Student: The target is a HicA family toxin from an addiction module: MAKLPVISGKEAVRAFERDGWRVVRRAKSRHIIMKKEGMVTTLSIPEHKVLDRGLLRSLIRDAYISIEKFNQLLKK

The starting design is an 89-residue minibinder: MLRAYTILSEFDPEHPDEILLGIIAAPDEETARRKYREGIRRAPAAIAAAVGAPVDVASLSRNFSIQGTHDLSDLEDADEDGVYLEVIR

Predicted structure:
């Protein structure tokens, strides 16, 4: 069973970029806004040094990938 | 305990790049939803001005989702009720 990683918001952004998500805006609230062609979902990722684990799980859910796939994307 | 809730609405399904981002201080999900709806109702002209076009505020109030929650943060610009709204375009 793949484990949810302990990572920063910026590290999560890089993983999602490798899955075809693009940063479209850095919100005034310091959230990084990402969209992916063909998806109705938007990701709002705070630029925290350590991303809340529940939020990360929800972001991965909203990106429609598994935690295992997400971890593969983290490894570059 | 108060947490920050990230809530997102779309203005128009045919233009999914335009969203309303809410960051809401609330003790639970139901309170976060209520505060988000109240925040939209209080500022319809400000939302329209930020988009640069008329917006369906009632639709924004009905069609939103909580993406997630985290420790109370990112609320420096929130109003006195703990509601922060930002139009993303």
């Amino acid at each position: 069973m793949a484990k949810l990683p302990v990572i920063s918001g910026k590290e999560a952004v890089r993983a999602f970029e490798r899955d075809g998500w693009r940063v479209v805006r850095r919100a005034k609230s310091r959230h990084i806004i990402m969209k992916k062609e063909g998806m109705v979902t938007t990701l709002s990722i705070p630029e925290h040094k350590v991303l809340d684990r529940g939020l990360l799980r929800s972001l991965i859910r909203d990106a429609y990938i598994s935690i295992e796939k997400f971890n593969q994307l983290l490894k570059k | 305990m108060l947490r920050a809730y990230t809530i997102l609405s779309e203005f128009d399904p045919e233009h999914p790049d335009e969203i309303l981002l809410g960051i809401i201080a609330a003790p639970d999900e139901e309170t976060a939803r209520r505060k988000y709806r109240e925040g939209i109702r209080r500022a319809p002209a400000a939302i329209a001005a930020a988009v640069g076009a008329p917006v369906d505020v009632a639709s924004l109030s009905r069609n939103f989702s909580i993406q997630g929650t985290h420790d109370l943060s990112d609320l420096e610009d929130a109003d006195e009720d703990g509601v922060y709204l930002e139009v993303i375009r």

Where is the site?

Tutor: It spans target strands carrying His31 and Ser44, loops carrying Ser29, Thr42 and His48, and a helical stretch from Gly54 to Asp62. All structures and binding outcomes here are computed, with nothing measured.

Student: Call the best design so far the baseline. Where does the first trial, I66R, stand against it?

Tutor: Behind, in predicted binding. In the binder's third strand, Ile66 only grazes target Arg61. Arginine forms a salt bridge with target Asp62 and a hydrogen bond to Thr42's backbone, but binder Gln67 loses its bonds to the target backbone at Thr42 and Ser44, perhaps the greater cost.

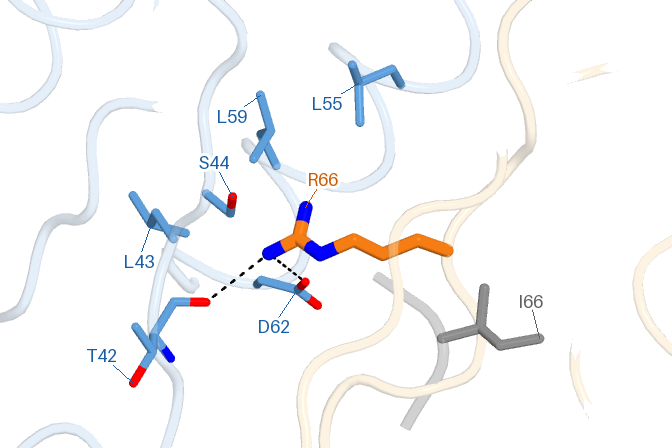
I66R with target Thr42, Ser44 and Asp62; close-ups show old side chains gray, new ones orange and target residues blue. The close-ups each come from a single predicted structure, whose polar contacts are dashed; the text follows the consensus of the predictions, so the two can differ.

Student: Is R89Y a gain, a loss or neutral?

Tutor: A predicted loss. Either residue at the binder's tail barely reaches target Arg25. Binder Glu86 and Gln67 each lose a hydrogen bond, but the local contacts don't explain why.

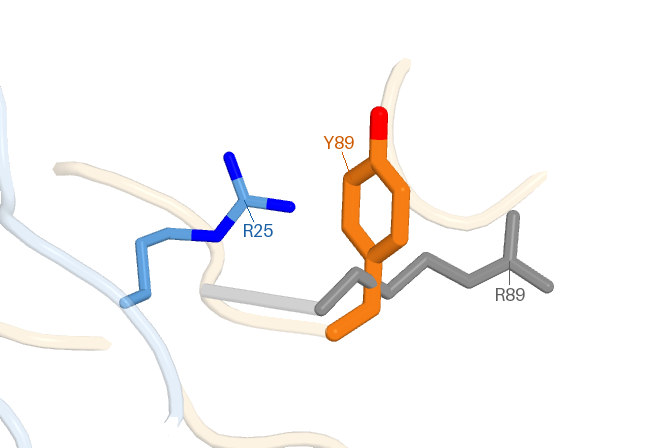
R89Y with target Arg25.

Student: Does D74N improve or worsen binding?

Tutor: It improves predicted binding and joins the baseline. This loop residue gives up a salt bridge with target Arg30 and a hydrogen bond to His31, while still packing on His31 and bonding to His48. Asparagine adds a bond to target Ser29's backbone; its amide can donate hydrogen bonds, which may suit this spot better than charge.

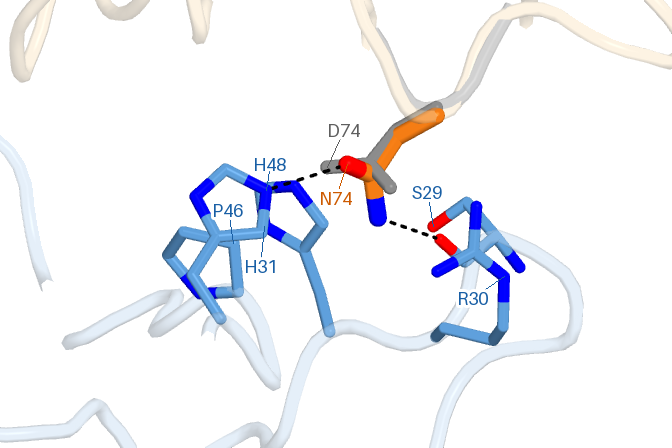
D74N with target Ser29, Arg30, His31 and His48.

Student: How would you rate S73Q?

Tutor: It hurts badly in the prediction. Binder Ser73 hydrogen-bonds to target His48, whereas glutamine merely rests against it. Neighboring Asn74 loses its contacts too, suggesting that the longer side chain unsettles the loop.

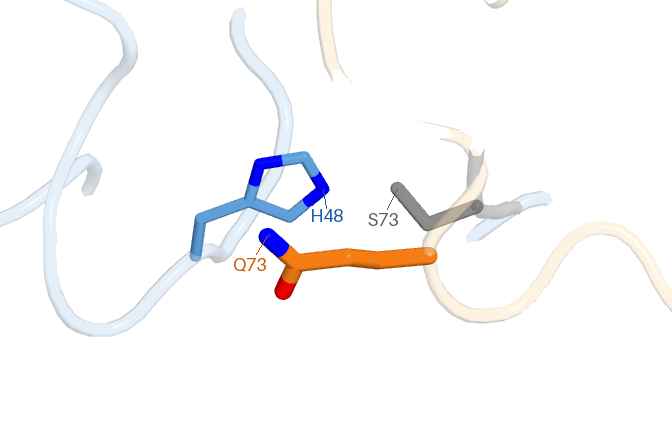
S73Q with target His48.

Student: Where does H70Q stand?

Tutor: It is predicted far behind. In the same loop, histidine packs against target His48 and Asp52. Glutamine also reaches Pro46 and Leu55 and bonds to His48, but binder Ser73 loses its His48 bond and Asn74 its hold on target Ser29 and His31. The new contacts may come at its neighbors' expense.

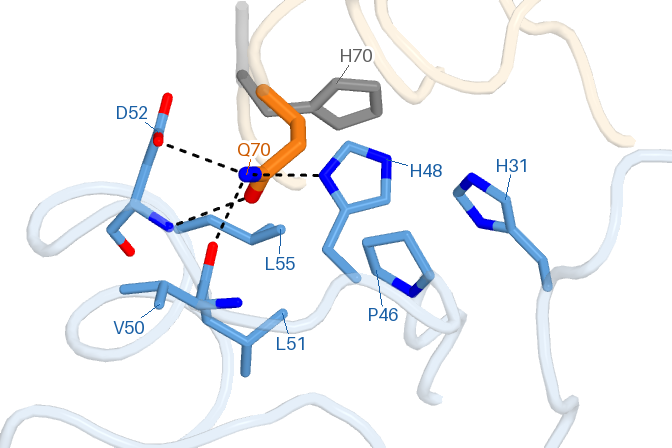
H70Q with target Pro46, His48, Asp52 and Leu55.

Student: How would you label D17E?

Tutor: Computationally neutral, so it isn't kept. This loop position goes from brushing target Lys35 to packing against it with a backbone hydrogen bond. Binder Glu86 and Arg89 each lose a bond, possibly cancelling the benefit.

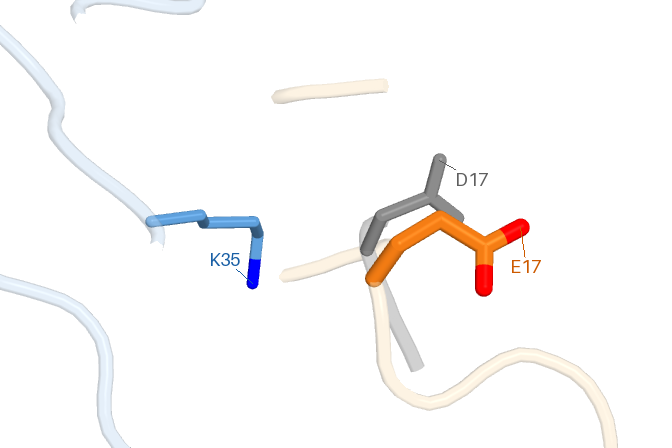
D17E with target Lys35.

Student: What does Q67N do to binding?

Tutor: It sharply worsens the prediction. From the third strand, Gln67 bonds to target Asp62 and the backbone of Thr42 and Ser44. Asparagine, one carbon shorter, only packs against target Leu55 and Ser58. Reach seems to matter.

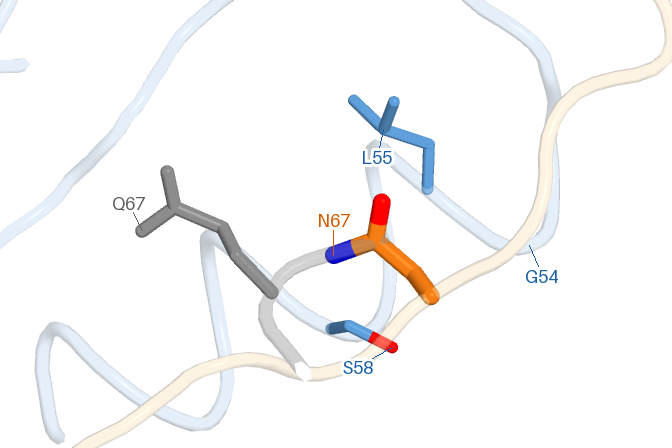
Q67N with target Gly54, Leu55 and Ser58, the old binder laid onto the new pose.

Student: Do Q67N, T69P and H70Q together help or hurt?

Tutor: They hurt predicted binding, though less than Q67N or H70Q alone. Asn67 keeps bonds to target Ser44 and Asp62 but misses Thr42. Pro69 meets target Gly54 and Leu55, while Gln70 lacks histidine's contact with target His48. Binder Arg3 also loses its salt bridge to target Asp52.

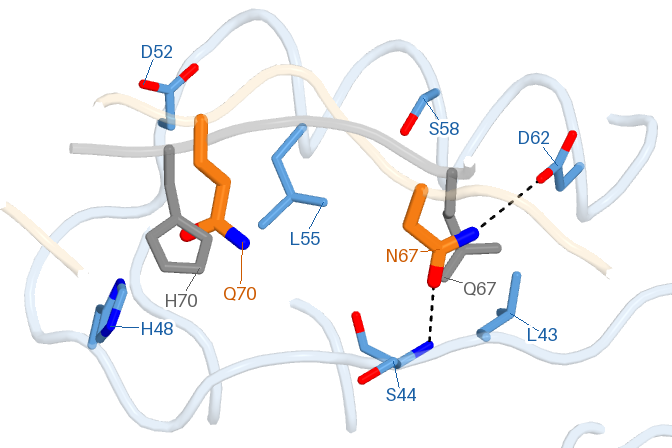
Q67N and H70Q with target Ser44, His48, Asp52 and Asp62.

Student: Where does T69P alone stand?

Tutor: About level in the prediction, so it isn't kept. Threonine in this loop hardly contacts the target. Proline packs on target Gly54 and makes a backbone-to-backbone bond with Leu55, but binder His70 and Ser73 both let go of target His48, perhaps an even trade.

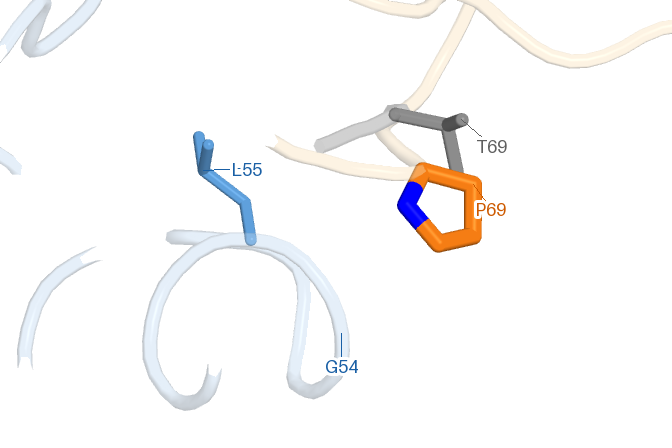
T69P with target Gly54 and Leu55.

Student: Gain, loss or neutral for I23L?

Tutor: A predicted gain, carried forward. Both side chains pack from the second strand against target His31. With leucine, binder His70 gains a bond to His31, and binder Asp71 no longer sits near the like-charged target Asp52. The different branching may help indirectly.

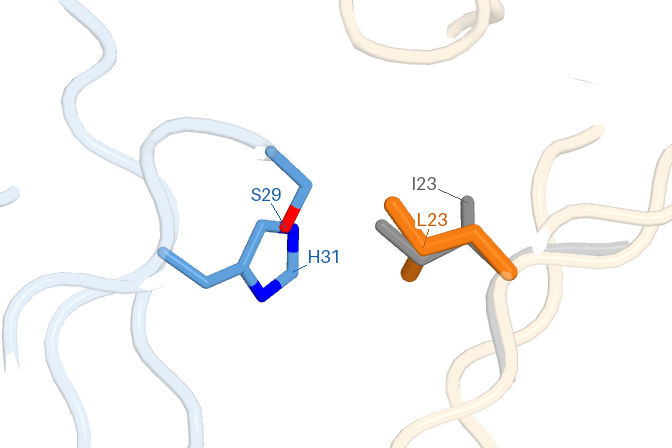
I23L with target Ser29 and His31.

Student: Do L8H, D17S and H70N improve binding or worsen it?

Tutor: They greatly worsen the prediction, leaving no reliable bound arrangement. In the baseline, first-strand Leu8 packs against target Thr42 and Ser44, Asp17 skims target Lys35, and His70 touches target His31, Pro46 and His48. Disturbing two packing sites may be too much, but no single change can be blamed.

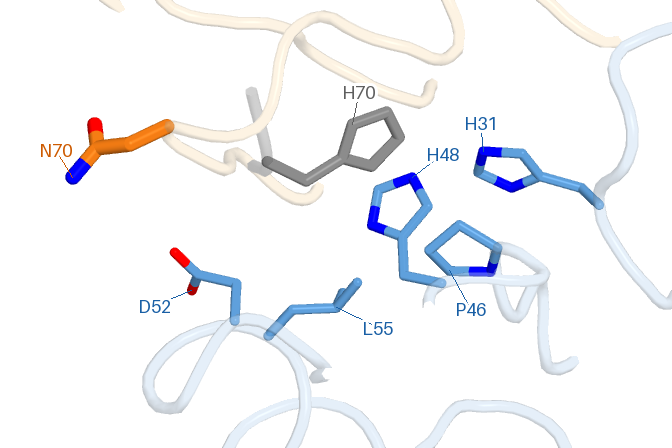
H70N with target His31, Pro46 and His48, laid onto the earlier design's pose.

Student: How do I19T, Y84N and E86H rate?

Tutor: They hurt severely, with no trustworthy complex predicted. Second-strand Ile19 had only light contacts. In the fourth strand, Tyr84 lay against target Ser29, and Glu86 bonded to the target backbone at Lys28 and Ser29. Replacing both plausibly weakens the grip on that loop.

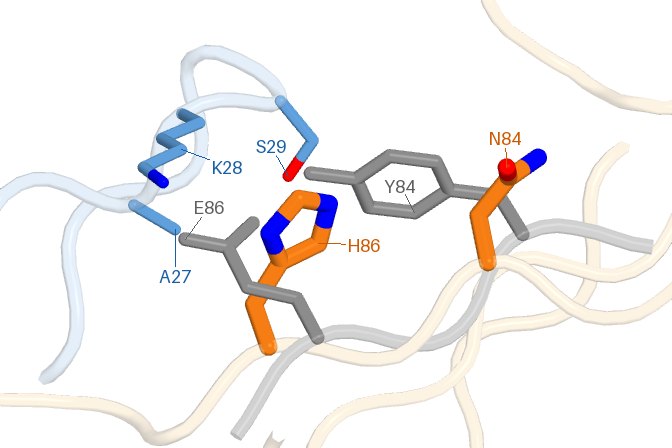
E86H and Y84N with target Ala27, Lys28 and Ser29, laid onto the earlier design's pose.

Student: Where do Q67H, Y84L and E86D stand?

Tutor: Far behind in the prediction, with placement uncertain. Histidine may not reproduce Gln67's bonds, leucine lacks Tyr84's ring, and aspartate has less reach than Glu86 toward the target's Ser29 loop. Their effects can't be separated.

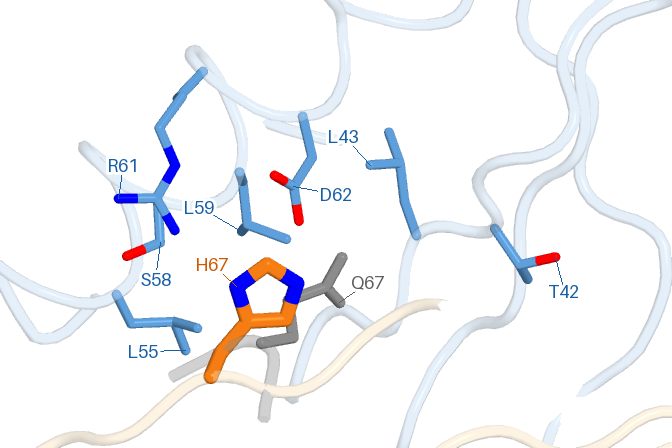
Q67H with target Thr42, Leu59 and Asp62.

Student: Your label for L8F, Y84H and R89M?

Tutor: A large predicted loss, without a dependable pose. Phenylalanine might crowd target Thr42 and Ser44, where Leu8 packed. The others alter the binder's contact with target Ser29 and the residue whose backbone bonded to target Arg25. The cause is unresolved.

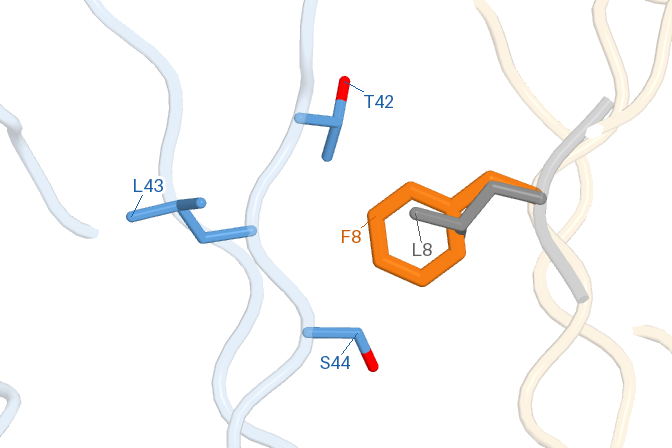
L8F with target Thr42, Leu43 and Ser44, laid onto the earlier design's pose.

Student: Is binding better or worse with D17W, S73W and E86L?

Tutor: Much worse as modelled, with no convincing placement. Bulky tryptophans replace small loop residues beside target Lys35 and His48, and leucine cannot make Glu86's side-chain hydrogen bonds. Any of these could contribute.

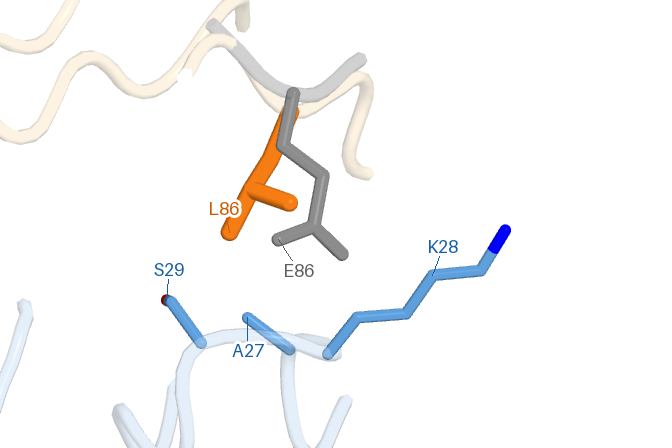
E86L with target Ala27, Lys28 and Ser29, laid onto the earlier design's pose.

Student: How would you rate D17E, S65Q and T69P?

Tutor: They help predicted binding, and all three join the baseline. Glu17 now packs on target Val24 and forms a salt bridge with Arg25. Third-strand Ser65 had no steady contact; glutamine packs against target Thr41 and Thr42 and bonds to Asp62 and Thr42's backbone. Pro69 again meets target Gly54 and Leu55.

Student: Does S65Q deserve the credit?

Tutor: Possibly, but it isn't tested alone, and the other two looked neutral only singly, on an earlier baseline.

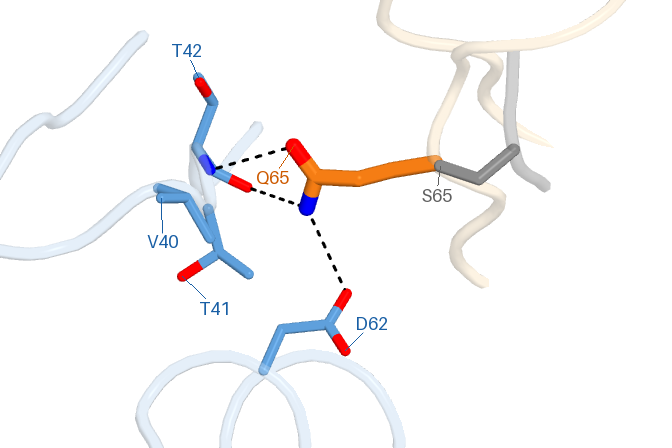
S65Q with target Thr41, Thr42 and Asp62.

Student: Where does Q67N stand against this baseline?

Tutor: Far behind in predicted binding. Asparagine keeps the bond to target Asp62 but loses those to the backbone of Thr42 and Ser44. Even with Gln65 nearby, the binder appears to need glutamine's length here.

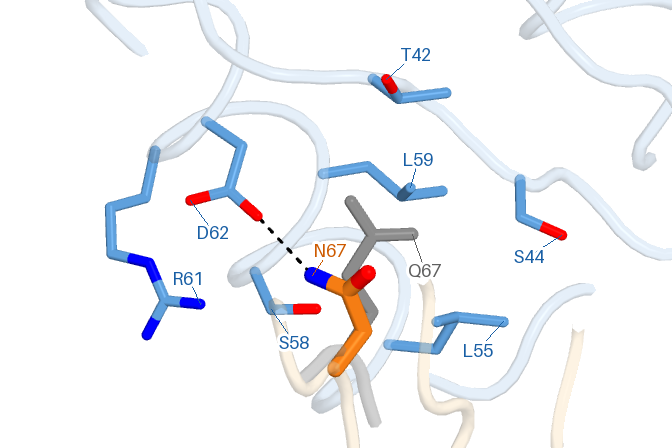
Q67N with target Thr42, Ser44 and Asp62.

Student: Which design is best overall?

Tutor: The one carrying D17E, I23L, S65Q, T69P and D74N, with a confidently modelled interface and far better predicted binding than the start: MLRAYTILSEFDPEHPEEILLGLIAAPDEETARRKYREGIRRAPAAIAAAVGAPVDVASLSRNFQIQGPHDLSNLEDADEDGVYLEVIR

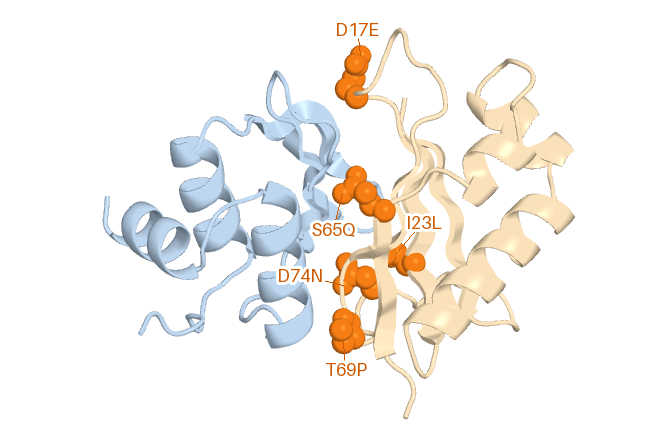
The final complex, with the target pale blue, the binder pale orange and side chains differing from the start as orange spheres.

Student: So what does this target want?

Tutor: The predictions favor glutamine at binder position 67, long enough to link the target's Thr42 and Ser44 backbone with Asp62. Around target His31 and His48, they favor leucine at binder position 23, histidine at 70, a small serine at 73 and a neutral asparagine at 74. Glu17, Gln65 and Pro69 are supported as a set. Binder Leu8, Tyr84 and Glu86 look worth keeping for their packing and hydrogen bonds, though they change only in groups.

The predictions disfavor shortening binder Gln67, glutamine at 70 or 73, arginine at 66 and tyrosine at 89. More broadly, they warn against adding a contact that costs neighboring residues their hydrogen bonds.